An arginine on a loop stood out at the border of the site, beside a run of largely hydrophobic strands. It belonged to the target, a putative auto-transporter adhesin head GIN domain-containing protein from Archangiaceae.

Target sequence, possibly a single domain: MSANKSSLAQATAAQTGSSGNLTTQERPVGPFSQVENDTLLPVFIVDGPQSVSVTVDANLQSKVLTTVKDGVLTITTSEFIAEVEDGSKVQISATALSAITVAGSGPVSATITPAANLALSVKSSGILSFNGTAQAVNAQVSGSGGMFLQGTTQSLDTQLRSSGYLDARLLPVSGAASLINEGSGPLTATANGTVSIELRSSGLITWFGSATVTKRVRTGSGLIIHLP

Starting minibinder, 88 residues: MLYIHIKYKYKGLEGDDKLPLETEEKLTEDDKKKILKTQGKPILIYLLYKKGLKPDYAEVENLILEIEDEDGNIVEVKIEDLESRISN

The two are predicted to dock like this:
């Protein structure tokens, strides 16, 4: 029977604390290669054998859902949760993730070696932080939140469509970088190979480094600035 | 050629750096203020990173950013005027 009460053992551990105290529950789930946070909870992702745990007030454990469908781990809530205690979080270890999405107000922080193609998306007010050595990164911000990228990569495609921000200044791109700003917020990057730049809005594109500019299109009122 | 002049104190050490700023647009005074207010933190953090330091904006004190044009006009922004949603 697949009615895995994944909380069976974890619920037993949670009962050692009183109501209103933080408890940690392991969430055995099927295999995943993508993570989406739809909640206010901070999510921390590191390299390692697959593991998912939830630390929340004991009475909230059953309201925080960790579901895998089609290889995507989605963290949701069964009802509206306005706030959580300090120290509430979701901890994930995984290998070769290919996508991370922030669709709630909670941040996601990932220090990982991703799959060859990594898709990063912020659709909400939350913040996505990535630190790692990547090959190809596609990064999109369409919500009011932001994205901070650190490490190295061979290629980077970025698109900012909102008042949020996309900050890749600490992610040197050795090959091709594509910077598209369609929003009012700032898009920053460090490019040392080639850079393609398209500014369609009132926002800013700031880029650092020595890349050769292969395309520079400005149809909006914003500014494209370069610091060599 | 425009330059950004960055004066700061980081973990007790004084810094005074000048970086070229390249653009094809003719910048208004409001453009220069917008650049400093929205990009000042990214620029400083990148400068610290290039110096081999672990960037930590919370350890930055006395930050002053200026853009000086070819005519000697100066636009200045201090740390308290920077937009807060720019991450460390």
């Amino acid at each position: 029977m697949s009615a895995n009460k994944s909380s069976l053992a974890q619920a037993t551990a949670a009962q050692t604390g009183s109501s209103g105290n933080l408890t940690t529950q392991e969430r055995p789930v099927g295999p995943f290669s993508q993570v989406e946070n739809d909640t206010l909870l901070p999510v921390f992702i590191v390299d390692g054998p697959q593991s998912v745990s939830v630390t929340v007030d004991a009475n909230l454990q059953s309201k925080v859902l960790t579901t895998v469908k089609d290889g995507v781990l989605t963290i949701t809530t069964s009802e509206f949760i306005a706030e959580v205690e300090d120290g509430s979080k979701v901890q994930i270890s995984a290998t070769a993730l290919s996508a991370i999405t922030v669709a709630g107000s909670g941040p996601v922080s990932a220090t990982i070696t991703p799959a060859a193609n990594l898709a990063l998306s912020v659709k909400s007010s939350g913040i996505l932080s990535f630190n790692g050595t990547a090959q190809a990164v596609n990064a999109q911000v369409s919500g009011s939140g932001g994205m901070f990228l650190q490490g190295t990569t061979q290629s980077l495609d970025t698109q900012l469509r909102s008042s949020g921000y996309l900050d890749a200044r600490l992610l040197p791109v050795s090959g091709a970088a594509s910077l598209i700003n369609e929003g009012s917020g700032p898009l920053t990057a460090t490019a040392n190979g080639t850079v393609s730049i398209e500014l369609r809005s009132s926002g800013l594109i700031t880029w650092f480094g020595s890349a050769t500019v292969t395309k520079r299109v400005r149809t909006g009122s914003g500014l494209i600035i370069h610091l060599p | 050629m425009l330059y950004i002049h960055i004066k700061y104190k980081y973990k007790g050490l004084e810094g005074d750096d000048k970086l070229p700023l390249e653009t094809e647009e003719k910048l208004t005074e409001d453009d220069k203020k917008k650049i400093l207010k929205t990009q000042g933190k990214p620029i400083l953090i990148y400068l610290l990173y290039k110096k081999g330091l672990k960037p930590d904006y919370a350890e930055v004190e006395n930050l002053i950013l200026e853009i000086e044009d070819e005519d000697g006009n100066i636009v200045e922004v201090k740390i308290e005027d920077l937009e807060s949603r720019i991450s460390n």

All structures and binding effects here were computed, not measured, and may be mistaken. Residues numbered above 100 are the target's, and the rest are the binder's.

At the start, the binder's second strand paired with the target's strand at His226, and the following loop met Arg216 and Arg218. Its first helix ran from Leu223 across Thr206 and Phe208 to the bordering arginine, Arg169.

## p.Ile35Leu

Ile35, in the binder's helix, rested against target Leu223 and Ile225. All told, the p.Ile35Leu mutant was predicted to bind about as well as the starting design, which remained the incumbent. Leucine kept only Ile225, while binder Thr23 gained contact with that same residue, perhaps offsetting the loss.

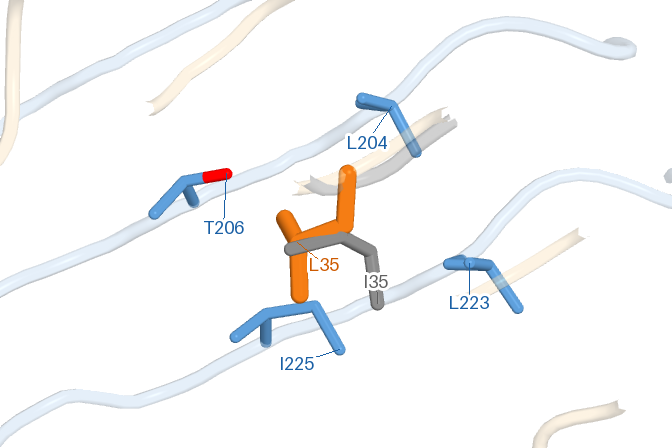
The p.Ile35Leu site, with the old side chain gray, the new one orange, and target Leu204, Thr206, Leu223 and Ile225 blue. These views use one predicted model apiece and draw its polar contacts as dashes; some don't hold up in repeat predictions, and the text doesn't count them.

## p.Glu22Arg + p.Tyr49Arg

Binder Glu22 paired backbones with His226, made a further hydrogen bond to it and touched Pro228, while Tyr49 lay against Leu170. Predicted affinity declined from the incumbent's. Arg22 kept the backbone pairing but not the extra bond, Arg49 only grazed Leu170, and binder Gln39 lost its bond to Thr206. Added positive charge may have suited this arginine-bearing site poorly, though neither mutation was tested alone.

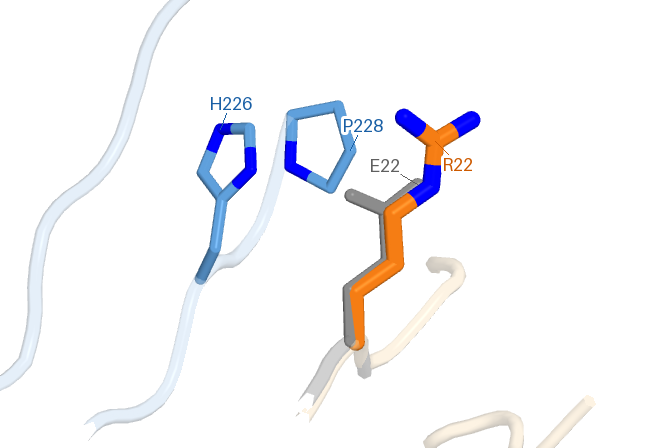
Binder p.Glu22Arg beside target His226 and Pro228.

## p.Lys34Phe

The helix residue Lys34 hydrogen-bonded to the backbone of Ser202 and leaned on Leu204. What p.Lys34Phe did to modelled binding was leave it much as it was. The ring retained Leu204 without the hydrogen bond, suggesting that this bond contributed little.

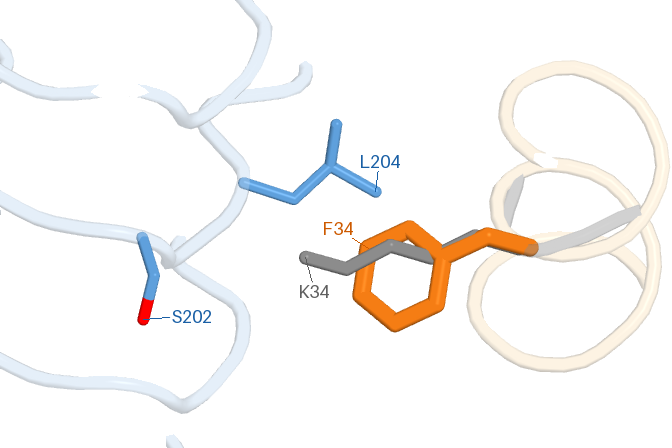
Binder p.Lys34Phe with target Ser202 and Leu204.

## p.Glu22Leu + p.Glu25Asn + p.Leu27Phe + p.Asn88Asp

Binder Glu22 bonded to His226, Glu25 formed salt bridges with Arg216 and Arg218, Leu27 touched Leu223, and Asn88 had no steady partner. With these four mutations, predicted affinity fell sharply. The mutant could not be placed reliably on the target, so its contacts were unknown. Removing two interface carboxylates was a plausible cause.

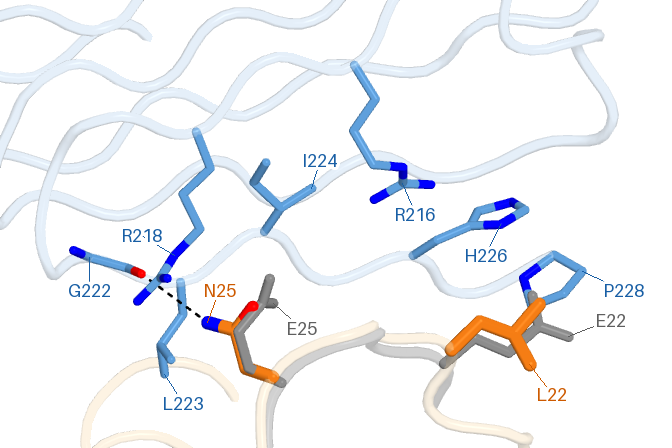
Binder p.Glu22Leu + p.Glu25Asn near target Arg216, Arg218, Leu223 and His226.

## p.Glu25Asp + p.Leu27Met + p.Lys41Gln + p.Tyr46Arg

In the binder's loop, Glu25 bridged the arginine pair and Leu27 met Leu223. In its helix, Lys41 brushed Arg169, and Tyr46 lay against Arg169, Thr190 and Phe208. Overall, this mutant was predicted to bind more weakly. Asp25 preserved both salt bridges, but Met27 scarcely reached Leu223, Gln41 had no lasting contact, and Arg46 kept only Phe208. Poorer packing and a positive charge near Arg169 may both have mattered.

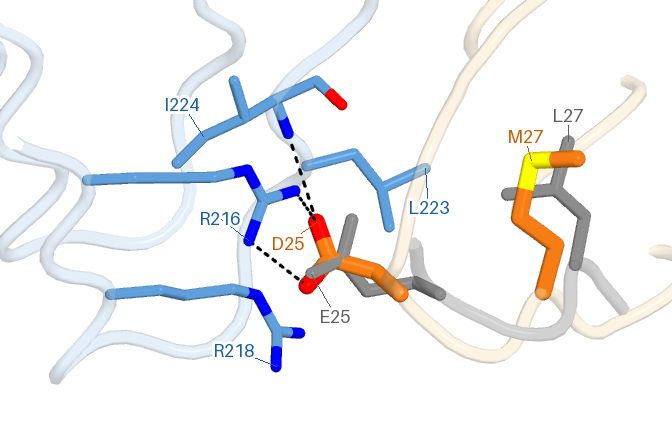
Binder p.Glu25Asp + p.Leu27Met with target Arg216, Arg218, Leu223 and Ile224.

## p.Thr23Asn

Thr23, just past the binder's second strand, hydrogen-bonded to the backbone of Ile224. The computed affinity of p.Thr23Asn marked a decline from the incumbent. Asparagine lost that bond, and binder Glu25 slipped off Leu223. Polarity alone was apparently insufficient, and the placement of threonine's hydroxyl probably counted.

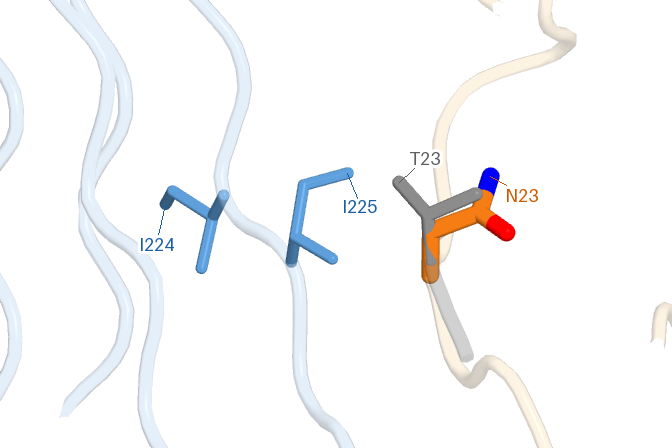
Binder p.Thr23Asn beside target Ile224 and Ile225.

## p.Gln39Asp

Gln39, in the binder's helix, touched Leu204 and hydrogen-bonded to Thr206. The predicted effect of p.Gln39Asp was to strengthen binding, and this mutant became the incumbent. Aspartate kept the bond and settled against Thr206, while binder Thr38 gained Pro186 and Leu204, and Thr23 gained Ile225. A carboxylate may have been a better acceptor for the target's hydroxyl, with neighboring packing adding to the benefit.

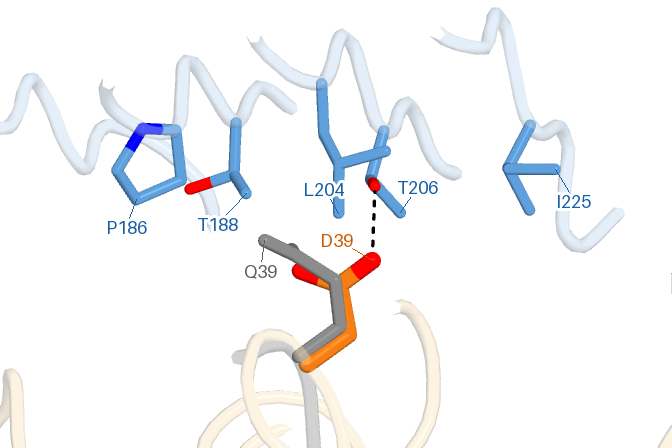
Binder p.Gln39Asp among target Pro186, Thr188, Leu204, Thr206 and Ile225.

## p.Pro42Asn + p.Tyr49Glu

Binder Pro42 lay against Arg169 and bonded to it through its own backbone, while Tyr49 contacted Leu170. Through these two helix mutations, predicted affinity rose greatly, and both were carried forward. Asn42 hydrogen-bonded to Asp167 and touched Arg169 and Phe208, and Glu49 formed a salt bridge with Arg169. Binder Tyr46 also gained bonds to the backbones of Gly209 and Pro228. Charge pairing, new hydrogen bonds and removal of a helical proline could all have helped, but their shares were not separable.

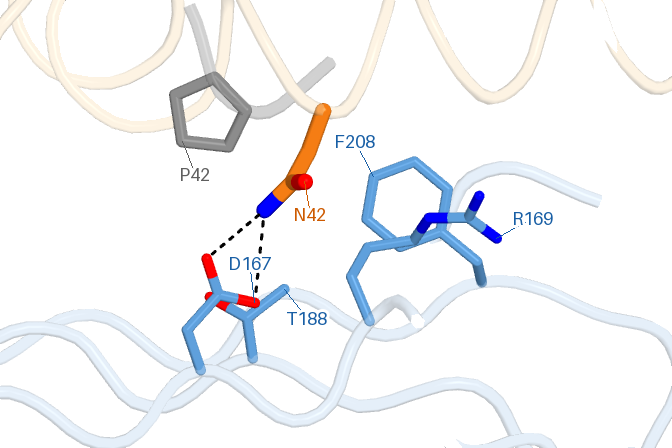
Binder p.Pro42Asn with target Asp167, Arg169, Thr188 and Phe208.

## p.Asp39Leu + p.Asn88Leu

In the new incumbent, Asp39 bonded to Thr206 and the terminal Asn88 touched Ser129. On balance, the double mutant was expected to bind more weakly. Leu39 still met Thr206 but could not hydrogen-bond through its side chain, and Leu88 only skimmed Gln150. Binder Asn42 and Ile43 both lost Phe208. The result fitted a preference for an acceptor at position 39, without isolating it.

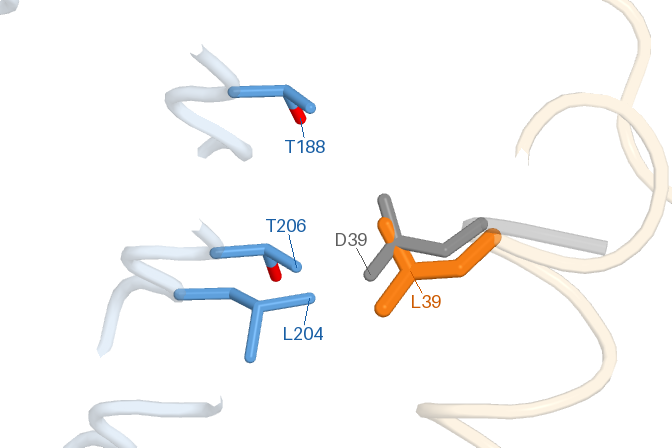
Binder p.Asp39Leu near target Thr188, Leu204 and Thr206.

## p.Thr23Gln + p.Leu27Lys + p.Ile86Thr + p.Asn88Thr

Binder Thr23 bonded to Ile224 and Leu27 met Leu223, while in the tail Ile86 touched Ile127 and Asn88 touched Ser129. Modelled affinity showed a steep decline from the incumbent. Gln23 and Thr88 had no stable partners, and Lys27 and Thr86 made only glancing contacts. Losing a bond to the target's backbone along with two hydrophobic contacts probably compounded the damage.

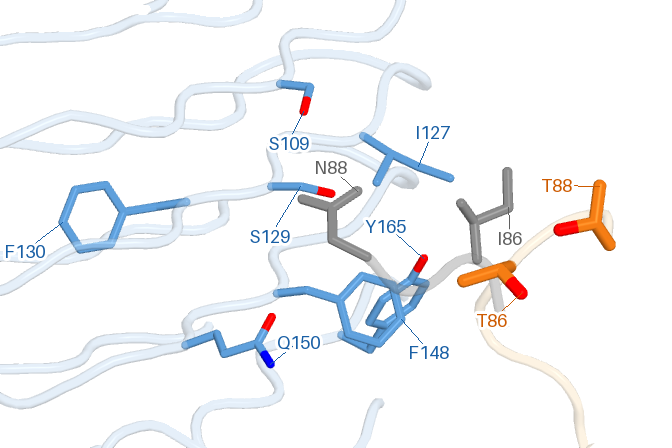
Binder p.Ile86Thr + p.Asn88Thr near target Ile127, Ser129, Phe148 and Tyr165.

## p.Pro20Trp + p.Lys50Arg

Both binder residues engaged the target's terminal Pro228, Pro20 by packing from the strand and Lys50 by a hydrogen bond from the helix. What the pair of mutations did to predicted binding was leave it essentially unchanged. Trp20 and Arg50 reproduced those contacts, so their extra bulk seemed to find nothing more to hold.

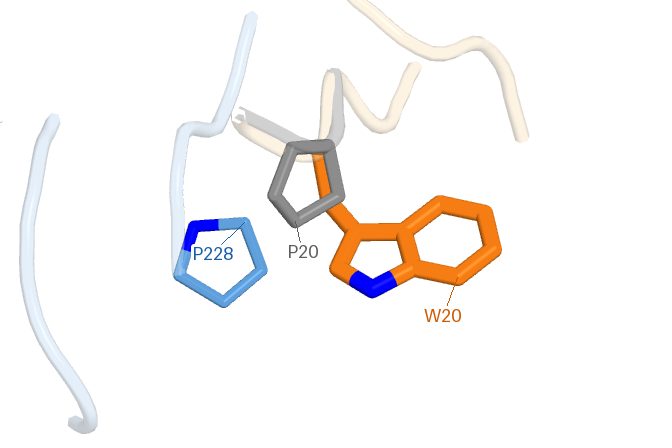
Binder p.Pro20Trp beside target Pro228.

## p.Ile45Phe

Ile45, in the binder's helix, only brushed Arg169 and Leu170. With p.Ile45Phe, computed affinity held steady, and the incumbent stayed. The ring barely reached Arg169. Binder Asn42 gained a bond to that arginine, while Tyr46 lost contact with it and Lys50 lost its bond to Pro228, changes that may have cancelled out.

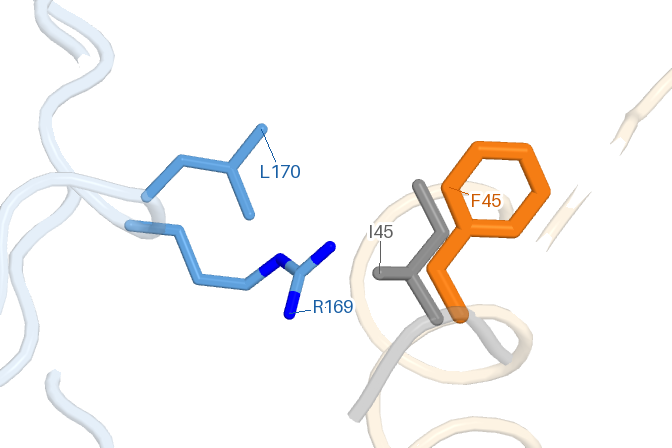
Binder p.Ile45Phe with target Arg169 and Leu170.

## p.Ile4Met + p.Leu21Trp + p.Glu24Trp + p.Asn42Trp

Binder Ile4 grazed Leu227 from the first strand, Leu21 rested on Ile225, Glu24 formed a salt bridge with Arg216, and Asn42 bonded to Asp167. All told, this mutant was predicted to bind far more weakly. No dependable binding arrangement emerged. Three tryptophans may have crowded the interface while removing two polar interactions.

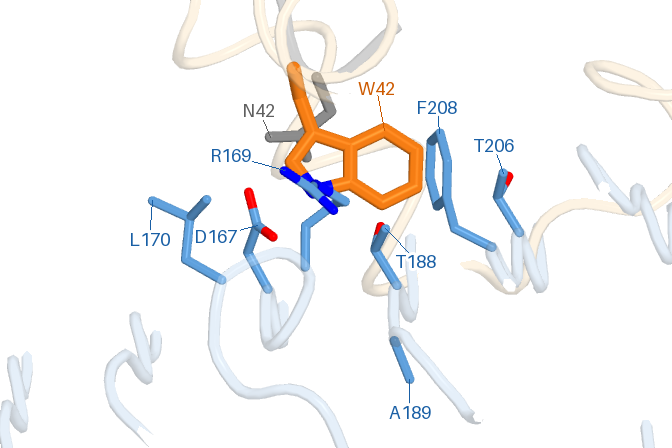
Binder p.Asn42Trp, overlaid on the incumbent's pose, near target Asp167, Arg169, Thr188 and Phe208.

## p.Leu27His

Leu27, in the loop before the binder's helix, sat against target Leu223. The affinity prediction for p.Leu27His was a drop from the incumbent. Histidine made only marginal contact with Leu223 and Ile225, and its polar ring was probably a poor partner for these aliphatic side chains.

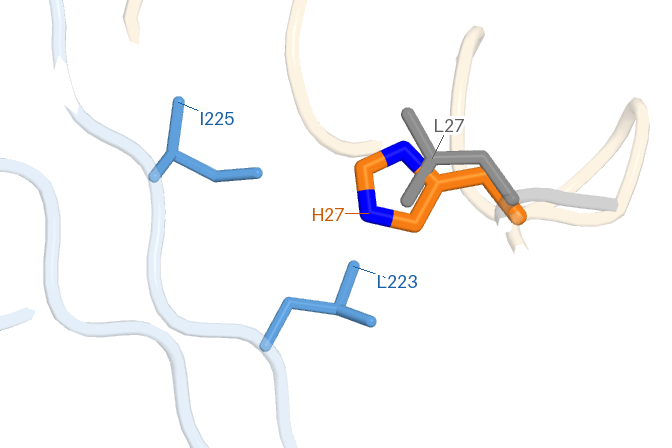
Binder p.Leu27His beside target Leu223 and Ile225.

## p.Leu27Phe

The same binder leucine, with its contact to Leu223, was next replaced by phenylalanine. The modelled effect was to weaken binding. Phe27 reached both Leu223 and Ile225, although binder Thr23 lost Ile225, so the contacts did not clearly explain the decline. Together with the histidine result, it suggested that leucine's shape mattered as well as its hydrophobicity.

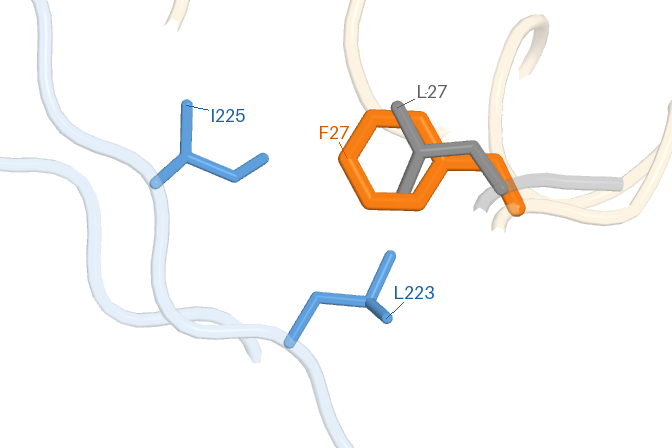
Binder p.Leu27Phe beside target Leu223 and Ile225.

## p.Thr38Ile

Thr38, in the binder's helix, lay against Pro186 and Leu204. When the binder was modified through p.Thr38Ile, its predicted affinity stayed about level. Isoleucine kept both contacts, implying that either beta-branched side chain could serve and the hydroxyl was dispensable.

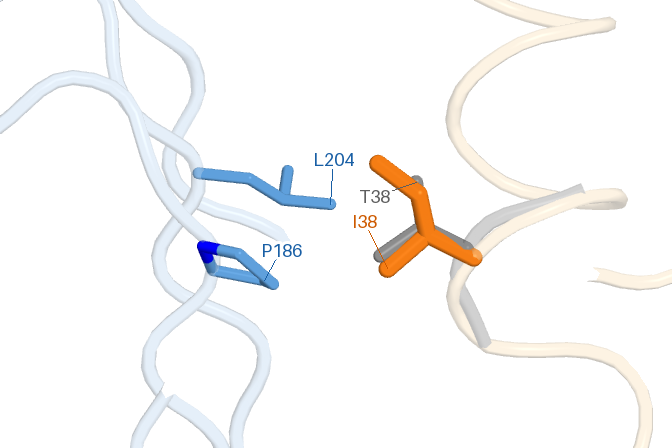
Binder p.Thr38Ile with target Pro186 and Leu204.

## p.Asp39Glu + p.Ile45Phe + p.Leu47Ala + p.Tyr57Trp

Binder Asp39 bonded to Thr206 and Ile45 skimmed Arg169 and Leu170, while Leu47 and Tyr57 had no steady target contact. Taken together, these mutations gave a mutant predicted to bind more strongly, and it became the incumbent. Glu39 hydrogen-bonded to both Thr188 and Thr206, Phe45 grazed Arg169, and Ala47 and Trp57 still lacked partners. Binder Leu21 gained Leu227 and Asn42 bonded to Arg169, though Asn42 and Ile43 lost Phe208. Glutamate's longer reach was a likely contributor, since p.Ile45Phe alone had been neutral, but indirect effects from positions 47 and 57 could not be excluded.

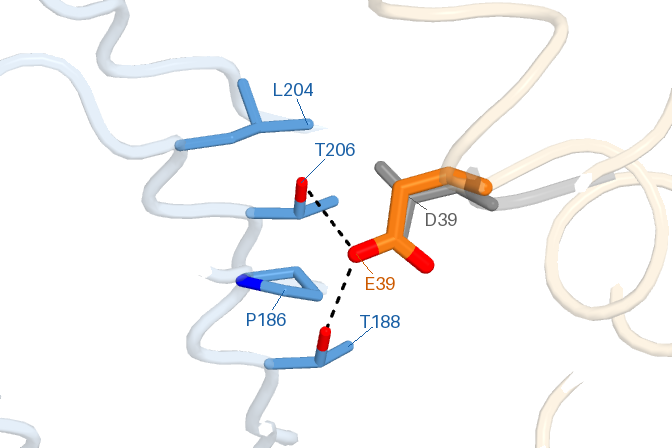
Binder p.Asp39Glu among target Pro186, Thr188, Leu204 and Thr206.

## The resulting design

That last mutant was the best overall, with far stronger predicted binding than the start. It differed from the starting design by p.Gln39Glu + p.Pro42Asn + p.Ile45Phe + p.Leu47Ala + p.Tyr49Glu + p.Tyr57Trp.

Final sequence: MLYIHIKYKYKGLEGDDKLPLETEEKLTEDDKKKILKTEGKNILFYALEKKGLKPDWAEVENLILEIEDEDGNIVEVKIEDLESRISN

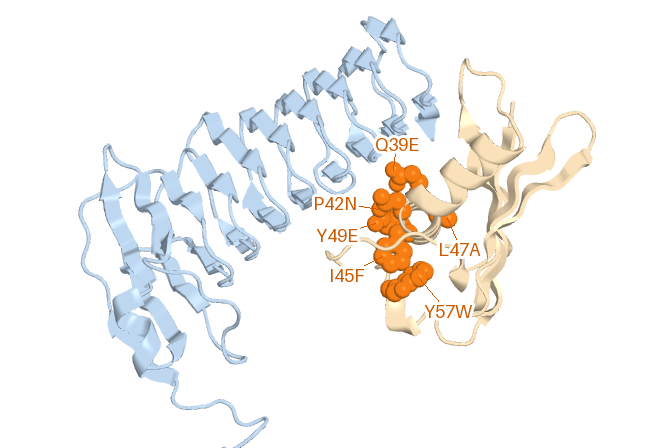
The final complex, with the target pale blue, the binder pale orange, and side chains that differ from the start as orange spheres.

The predictions favored a binder helix that answered the target's polar groups. Position 39 did best with a carboxylate, and glutamate there reached both Thr188 and Thr206. The largest gain came from Asn42 and Glu49 together, facing Asp167 and Arg169. Beside them, Ile35, Ile43 and the aromatic Tyr46 covered the target's Leu223, Ile225, Leu227 and Phe208.

Along the paired strand and its loop, the predictions favored keeping Glu22 at His226, threonine at 23 for the Ile224 backbone, acidic residues at 24 and 25 for Arg216 and Arg218, and leucine at 27 against Leu223. Only Thr23 and Leu27 were tested singly, so the case for the acids was less direct. Binder positions 20, 34, 35, 38, 45 and 50 tolerated the replacements tried. The changes to avoid were rings at 27 and longer amides at 23 and, on the evidence of combined mutations, arginines at 22, 46 or 49, a nonpolar residue at 39, and several tryptophans within the interface.